Q: Which surface of the target, a DUF1828 domain-containing protein, does this nanobody cover?

Target: MLTQQKYHGWVITLIPEHSGYLFECSFDEAQIKISDRNIYPTATQALKAAYRKADLEAAGLALIRFLNEIYGRCYYLTSNDHIALTSSILEFLK

Starting binder: QVQLVESGGGMVQPGGSLRLSCAASGFDFSYSFMSWVRRAPGKGPEWVSDIIDRFNLKWYADSVKGRFTISRDNAKNTLYLQMNSLKPEDTALYYCARHVYRGGELESHWGQGTQVTVSS

A: A mostly helical face, with hydrophobic side chains among polar and charged ones. Every structure and outcome here is a model's prediction, with no assay behind it. Numbering runs sequentially along each chain, not by an antibody scheme. Each round changes the best binder so far, called the parent.

Q: The binder's His99, in CDR3, rests against target Ile83. Does threonine in place of His99 make a stronger binder, a weaker one, or neither?

A: A weaker one is predicted, with no reliable placement on the target. Threonine may be too short to reach Ile83.

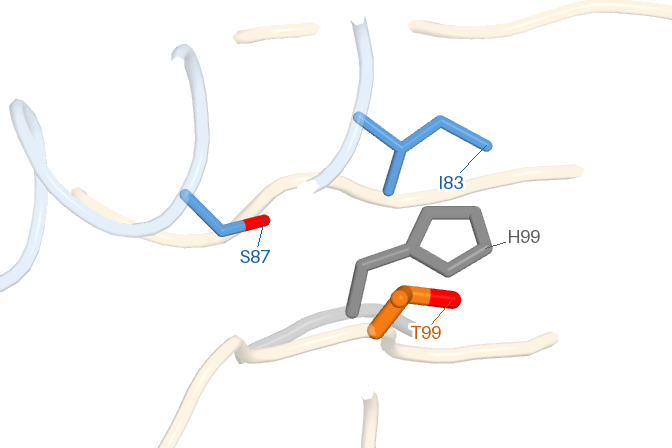
Threonine (orange) in place of His99 (gray), with target Ile83 and Ser87 (blue). These views use one predicted model apiece and draw its polar contacts as dashes; a bond that most other predictions lack is treated as absent in the text.

Q: Leu106, also in CDR3, touches target Ile83 and Ala84. With phenylalanine in place of Leu106, does the binder attach better?

A: No, it is expected to attach less well. Its position is uncertain, but the rigid ring may be too bulky here.

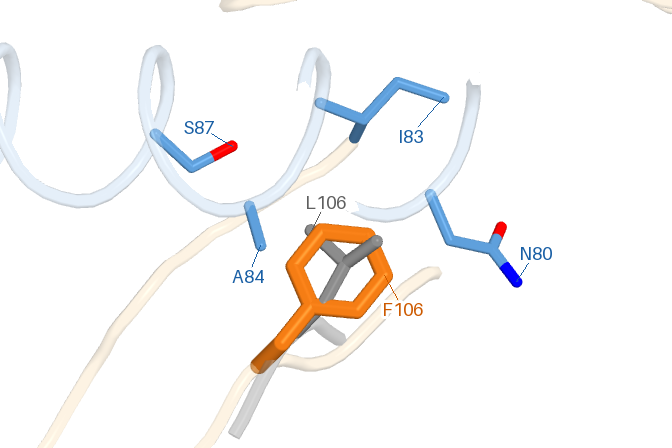
Phenylalanine in place of Leu106, with target Asn80, Ile83, Ala84 and Ser87.

Q: True or false: tyrosine in place of His99, the neighbor of target Ile83, would favor binding.

A: False; predicted binding is about the same, so the parent stays. Tyrosine keeps the Ile83 contact. Given the threonine result, a ring seems useful here.

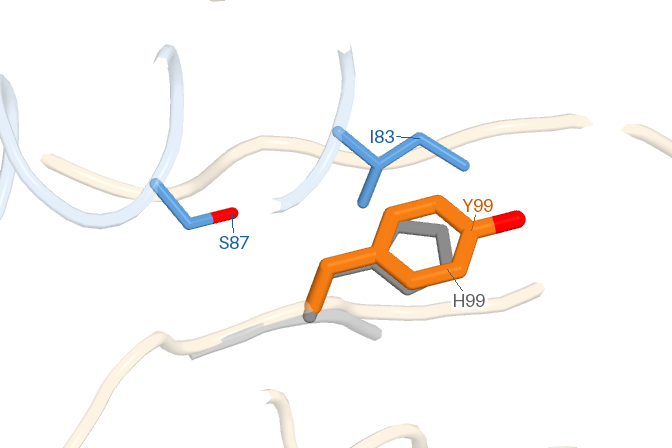
Tyrosine in place of His99, with target Ile83 and Ser87.

Q: Arg54, in CDR2, forms a salt bridge with target Glu57, lies against Leu90 and Leu93, and hydrogen-bonds to the Leu93 backbone. It also sits near the target's like-charged Lys53. What is expected of serine in place of Arg54?

A: Binding is likely impaired, and no dependable complex emerges from the prediction. Short, neutral serine presumably gives up both the salt bridge and the reach to the leucines.

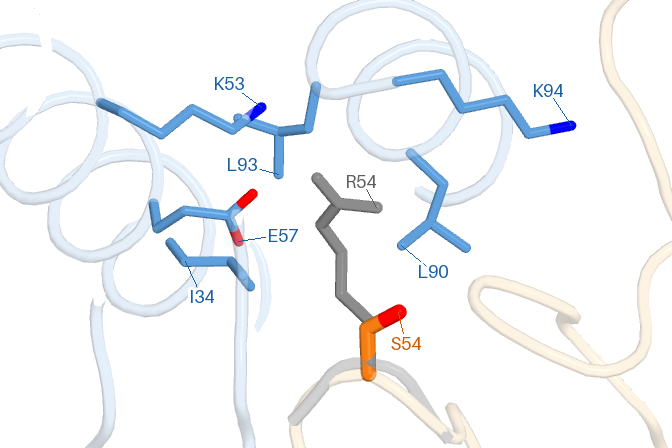
Serine in place of Arg54, with target Lys53, Glu57, Leu90 and Leu93.

Q: Asn56, in CDR2, has no consistent target contact. Does tyrosine in place of Asn56 reduce affinity?

A: No, computed affinity stays about level. Tyrosine meets target Gln31 and Ile32, while the binder's Trp59 trades target Ile64 and a hydrogen bond to Asn68 for contact with Tyr71. Gains and losses may cancel.

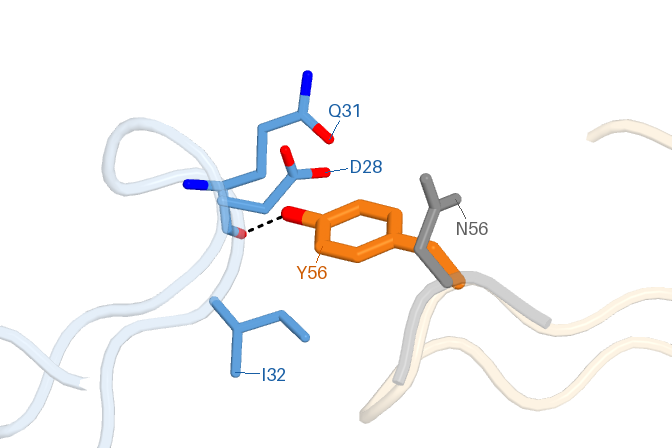
Tyrosine in place of Asn56, with target Asp28, Gln31 and Ile32.

Q: Ile52, in CDR2, nestles against target Ile64, Thr86 and Leu90. How would you class phenylalanine in place of Ile52: stronger, weaker or unchanged?

A: Weaker, by prediction, and without a well-defined bound position. Both residues are hydrophobic, so size or shape is the likely trouble.

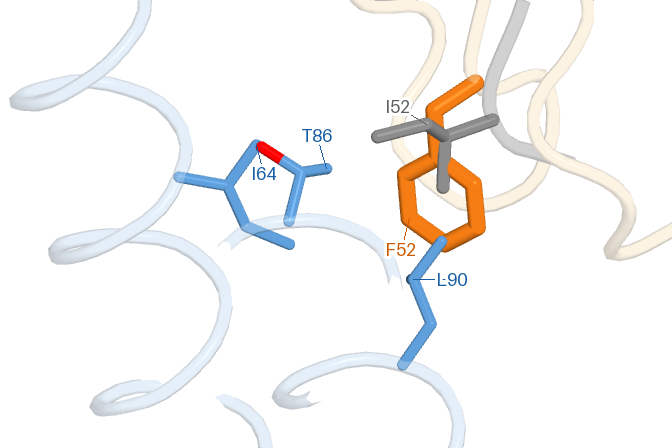
Phenylalanine in place of Ile52, with target Ile64, Thr86 and Leu90.

Q: Leu57, in CDR2, touches target Leu61. Is attachment better with tryptophan in place of Leu57?

A: No, it is modelled about as before. Tryptophan keeps Leu61 and adds target Arg65 and Asn68, but the binder's Ile52 and Trp59 lose contacts, perhaps offsetting the gain.

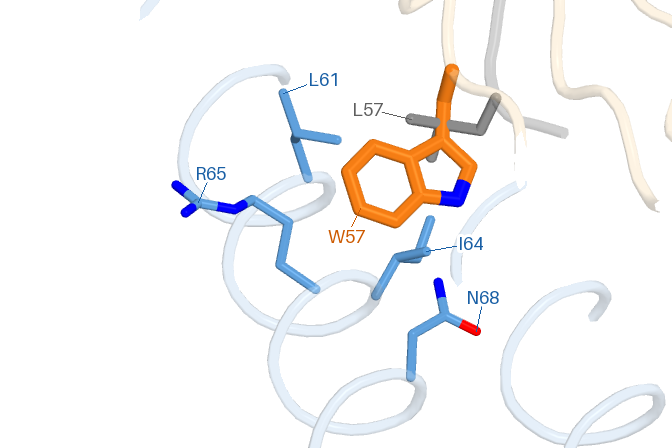
Tryptophan in place of Leu57, with target Leu61, Ile64, Arg65 and Asn68.

Q: Leu106 still lies against target Ile83 and Ala84. True or false: asparagine in place of Leu106 would favor binding.

A: False; binding is predicted to be essentially unaffected. Asparagine retains only Ala84, suggesting that this position tolerates polarity better than phenylalanine's bulk.

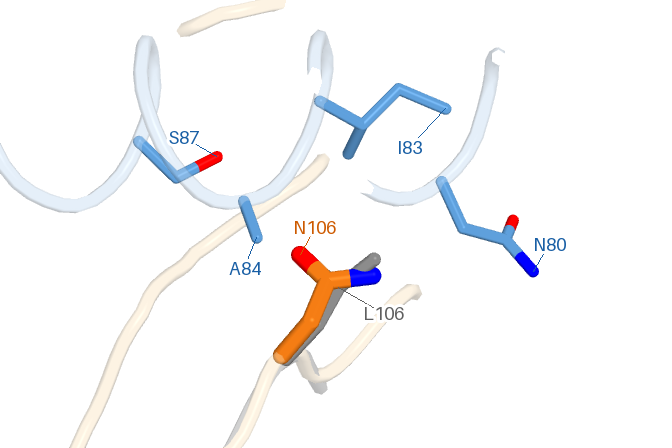
Asparagine in place of Leu106, with target Asn80, Ile83, Ala84 and Ser87.

Q: What outcome is expected for asparagine in place of Arg54, the salt-bridge partner of target Glu57?

A: Binding is predicted to be impaired relative to the parent, still the starting design. The placement is unresolved, but as with serine, polarity seems a poor substitute for positive charge.

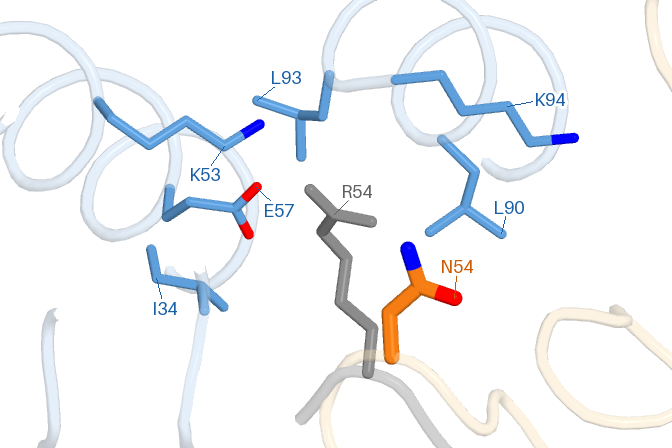
Asparagine in place of Arg54, with target Lys53, Glu57, Leu90 and Leu93.

Q: Phe33, in CDR1, covers target Ile83, Thr86, Ser87 and Leu90. Does valine in place of Phe33 reduce affinity?

A: No, predicted affinity is about the same, and valine is not kept. It touches only Thr86, so the ring's wider contacts appear dispensable.

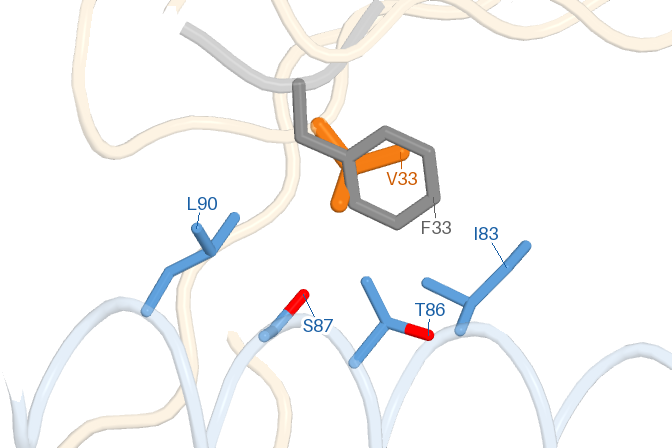
Valine in place of Phe33, with target Ile83, Thr86, Ser87 and Leu90.

Q: The parent's Arg54 pairs with target Glu57, rests on Leu90 and Leu93, and lies near Lys53. How is lysine in place of Arg54 classed: stronger, weaker or unchanged?

A: It is predicted to be stronger, and this variant becomes the parent. Lysine keeps the salt bridge, sheds the leucine contacts and no longer sits close to target Lys53, while the binder's Phe55 picks up target Leu90. Keeping the charge pair with less repulsion may explain the gain.

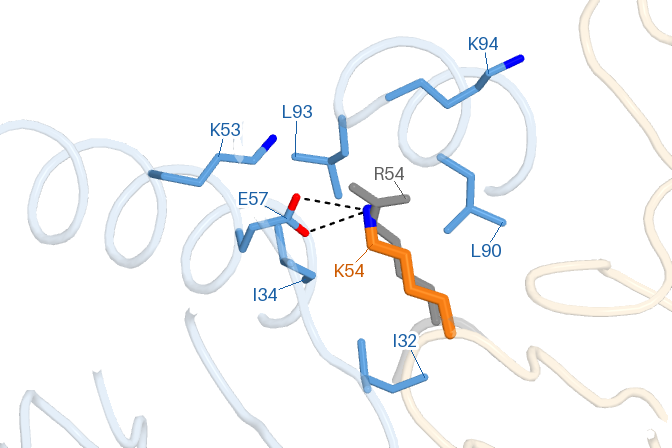
Lysine in place of Arg54, with target Lys53, Glu57, Leu90 and Leu93.

Q: Ser35, in CDR1, makes no lasting target contact. Does the binder attach better with phenylalanine in place of Ser35?

A: No, it is predicted to attach less well. The new ring reaches target Ile83, but the binder's Phe33 loses target Ser87 and Leu90. Crowding is plausible, though those losses alone cannot explain it, since valine at 33 tolerates them.

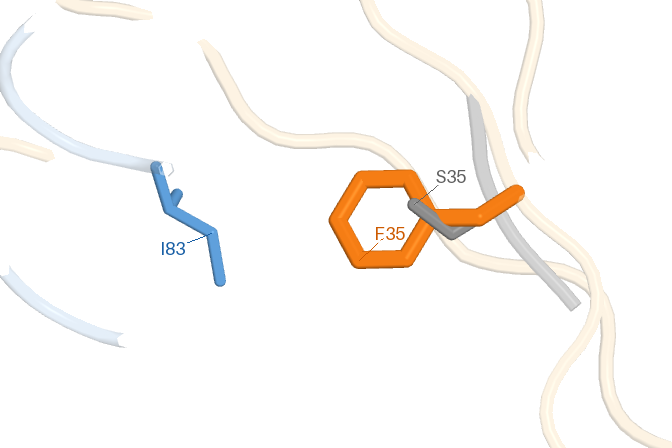
Phenylalanine in place of Ser35, with target Ile83.

Q: Asp53, in CDR2, only grazes target Ile32. True or false: glutamine in place of Asp53 would favor binding.

A: False; computed binding is much the same. Glutamine finds no regular partner, so this side chain probably contributes little.

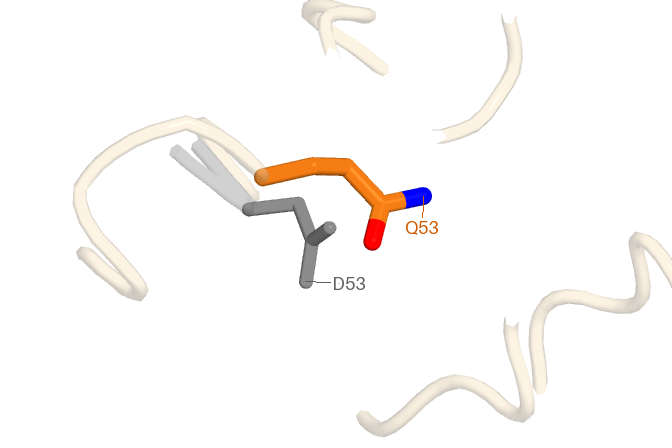
Glutamine in place of Asp53, with no target residue near enough to draw.

Q: The parent's Lys54 pairs with target Glu57. What is expected of methionine in place of Lys54?

A: Binding is expected to be severely impaired, with no trustworthy bound arrangement. Methionine is similarly long and flexible but uncharged, which again points to the salt bridge.

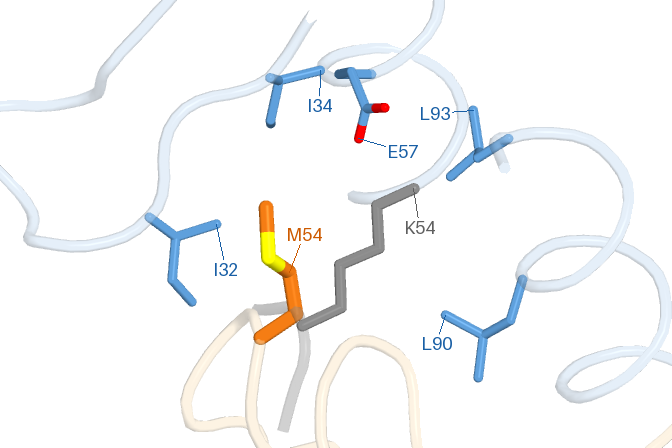
Methionine in place of Lys54, with target Ile32, Ile34, Glu57 and Leu93.

Q: Tyr31, in CDR1, hydrogen-bonds to the backbone of target Lys33. Does aspartate in place of Tyr31 reduce affinity?

A: No, modelled affinity rises, making this the parent. Aspartate just brushes target Lys94; the binder's Lys54 gains target Leu93, and its Trp59 shifts from target Ile64 to Tyr71. Attraction to Lys94 may help, though so slight a contact leaves the cause uncertain.

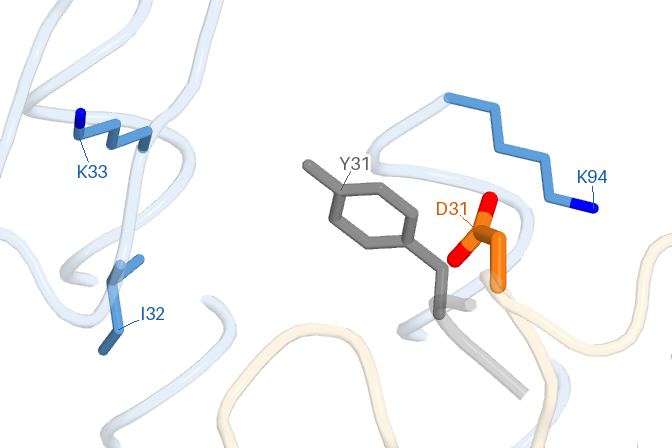
Aspartate in place of Tyr31, with target Ile32, Lys33 and Lys94.

Q: Asn56 still lacks a steady target partner. Is the binder stronger, weaker or unchanged with glutamine in place of Asn56?

A: About unchanged in the prediction, so asparagine stays. Glutamine hydrogen-bonds to the backbone of target Gln31, perhaps merely replacing a bond to water.

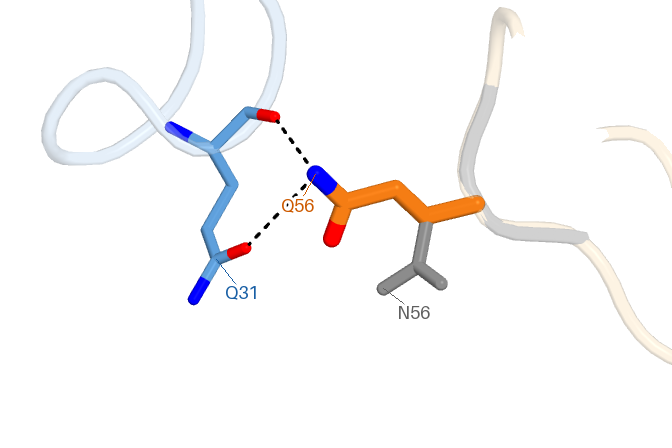
Glutamine in place of Asn56, with target Gln31.

Q: Trp59, in CDR2, leans on target Asn68 and Tyr71. Is attachment better with glutamine in place of Trp59?

A: Yes, better attachment is predicted, and the change is kept. Glutamine retains Asn68. The binder's framework residues Pro45 and Trp47 gain backbone hydrogen bonds to target Ser79, and Trp47 meets target His82, although some hydrophobic contacts elsewhere lapse. The smaller side chain may let the framework settle closer.

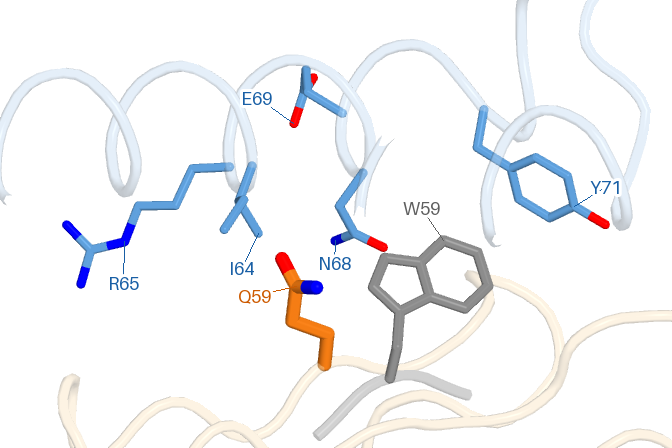
Glutamine in place of Trp59, with target Ile64, Asn68 and Tyr71.

Q: Which design ranks best overall?

A: The one with Asp31, Lys54 and Gln59. It is predicted to bind far better than the start, with moderate confidence in its interface.

Its sequence: QVQLVESGGGMVQPGGSLRLSCAASGFDFSDSFMSWVRRAPGKGPEWVSDIIDKFNLKQYADSVKGRFTISRDNAKNTLYLQMNSLKPEDTALYYCARHVYRGGELESHWGQGTQVTVSS

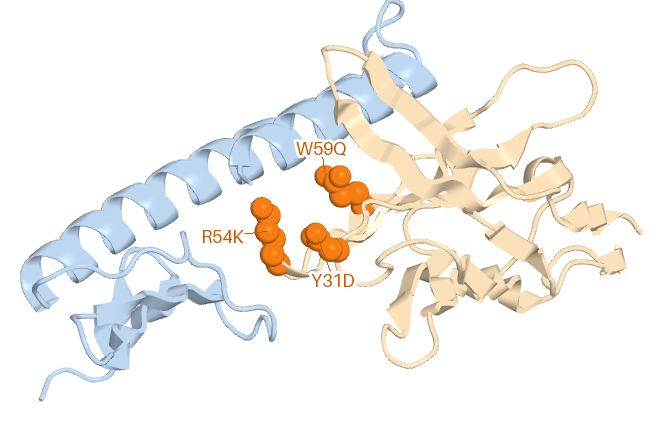
The whole final complex, target pale blue and binder pale orange, with side chains that differ from the start as orange spheres.

Q: What does this target want from a binder?

A: The predictions favor a positive charge at binder position 54, preferably lysine, facing target Glu57. Nearby, the binder's hydrophobic Ile52 and Phe55 cover target Leu61, Ile64, Leu90 and Leu93. A ring at 99 suits target Ile83, and binder residues 33, 101 and 106 line the same helix, with valine tolerated at 33 and asparagine at 106. Aspartate is favored at 31, as is glutamine at 59, which comes with framework contacts to target Ser79 and His82. The predictions argue against neutral residues at 54, threonine at 99, and bulky phenylalanine at 35, 52 or 106. Added contacts at 56 or 57 bring no expected gain.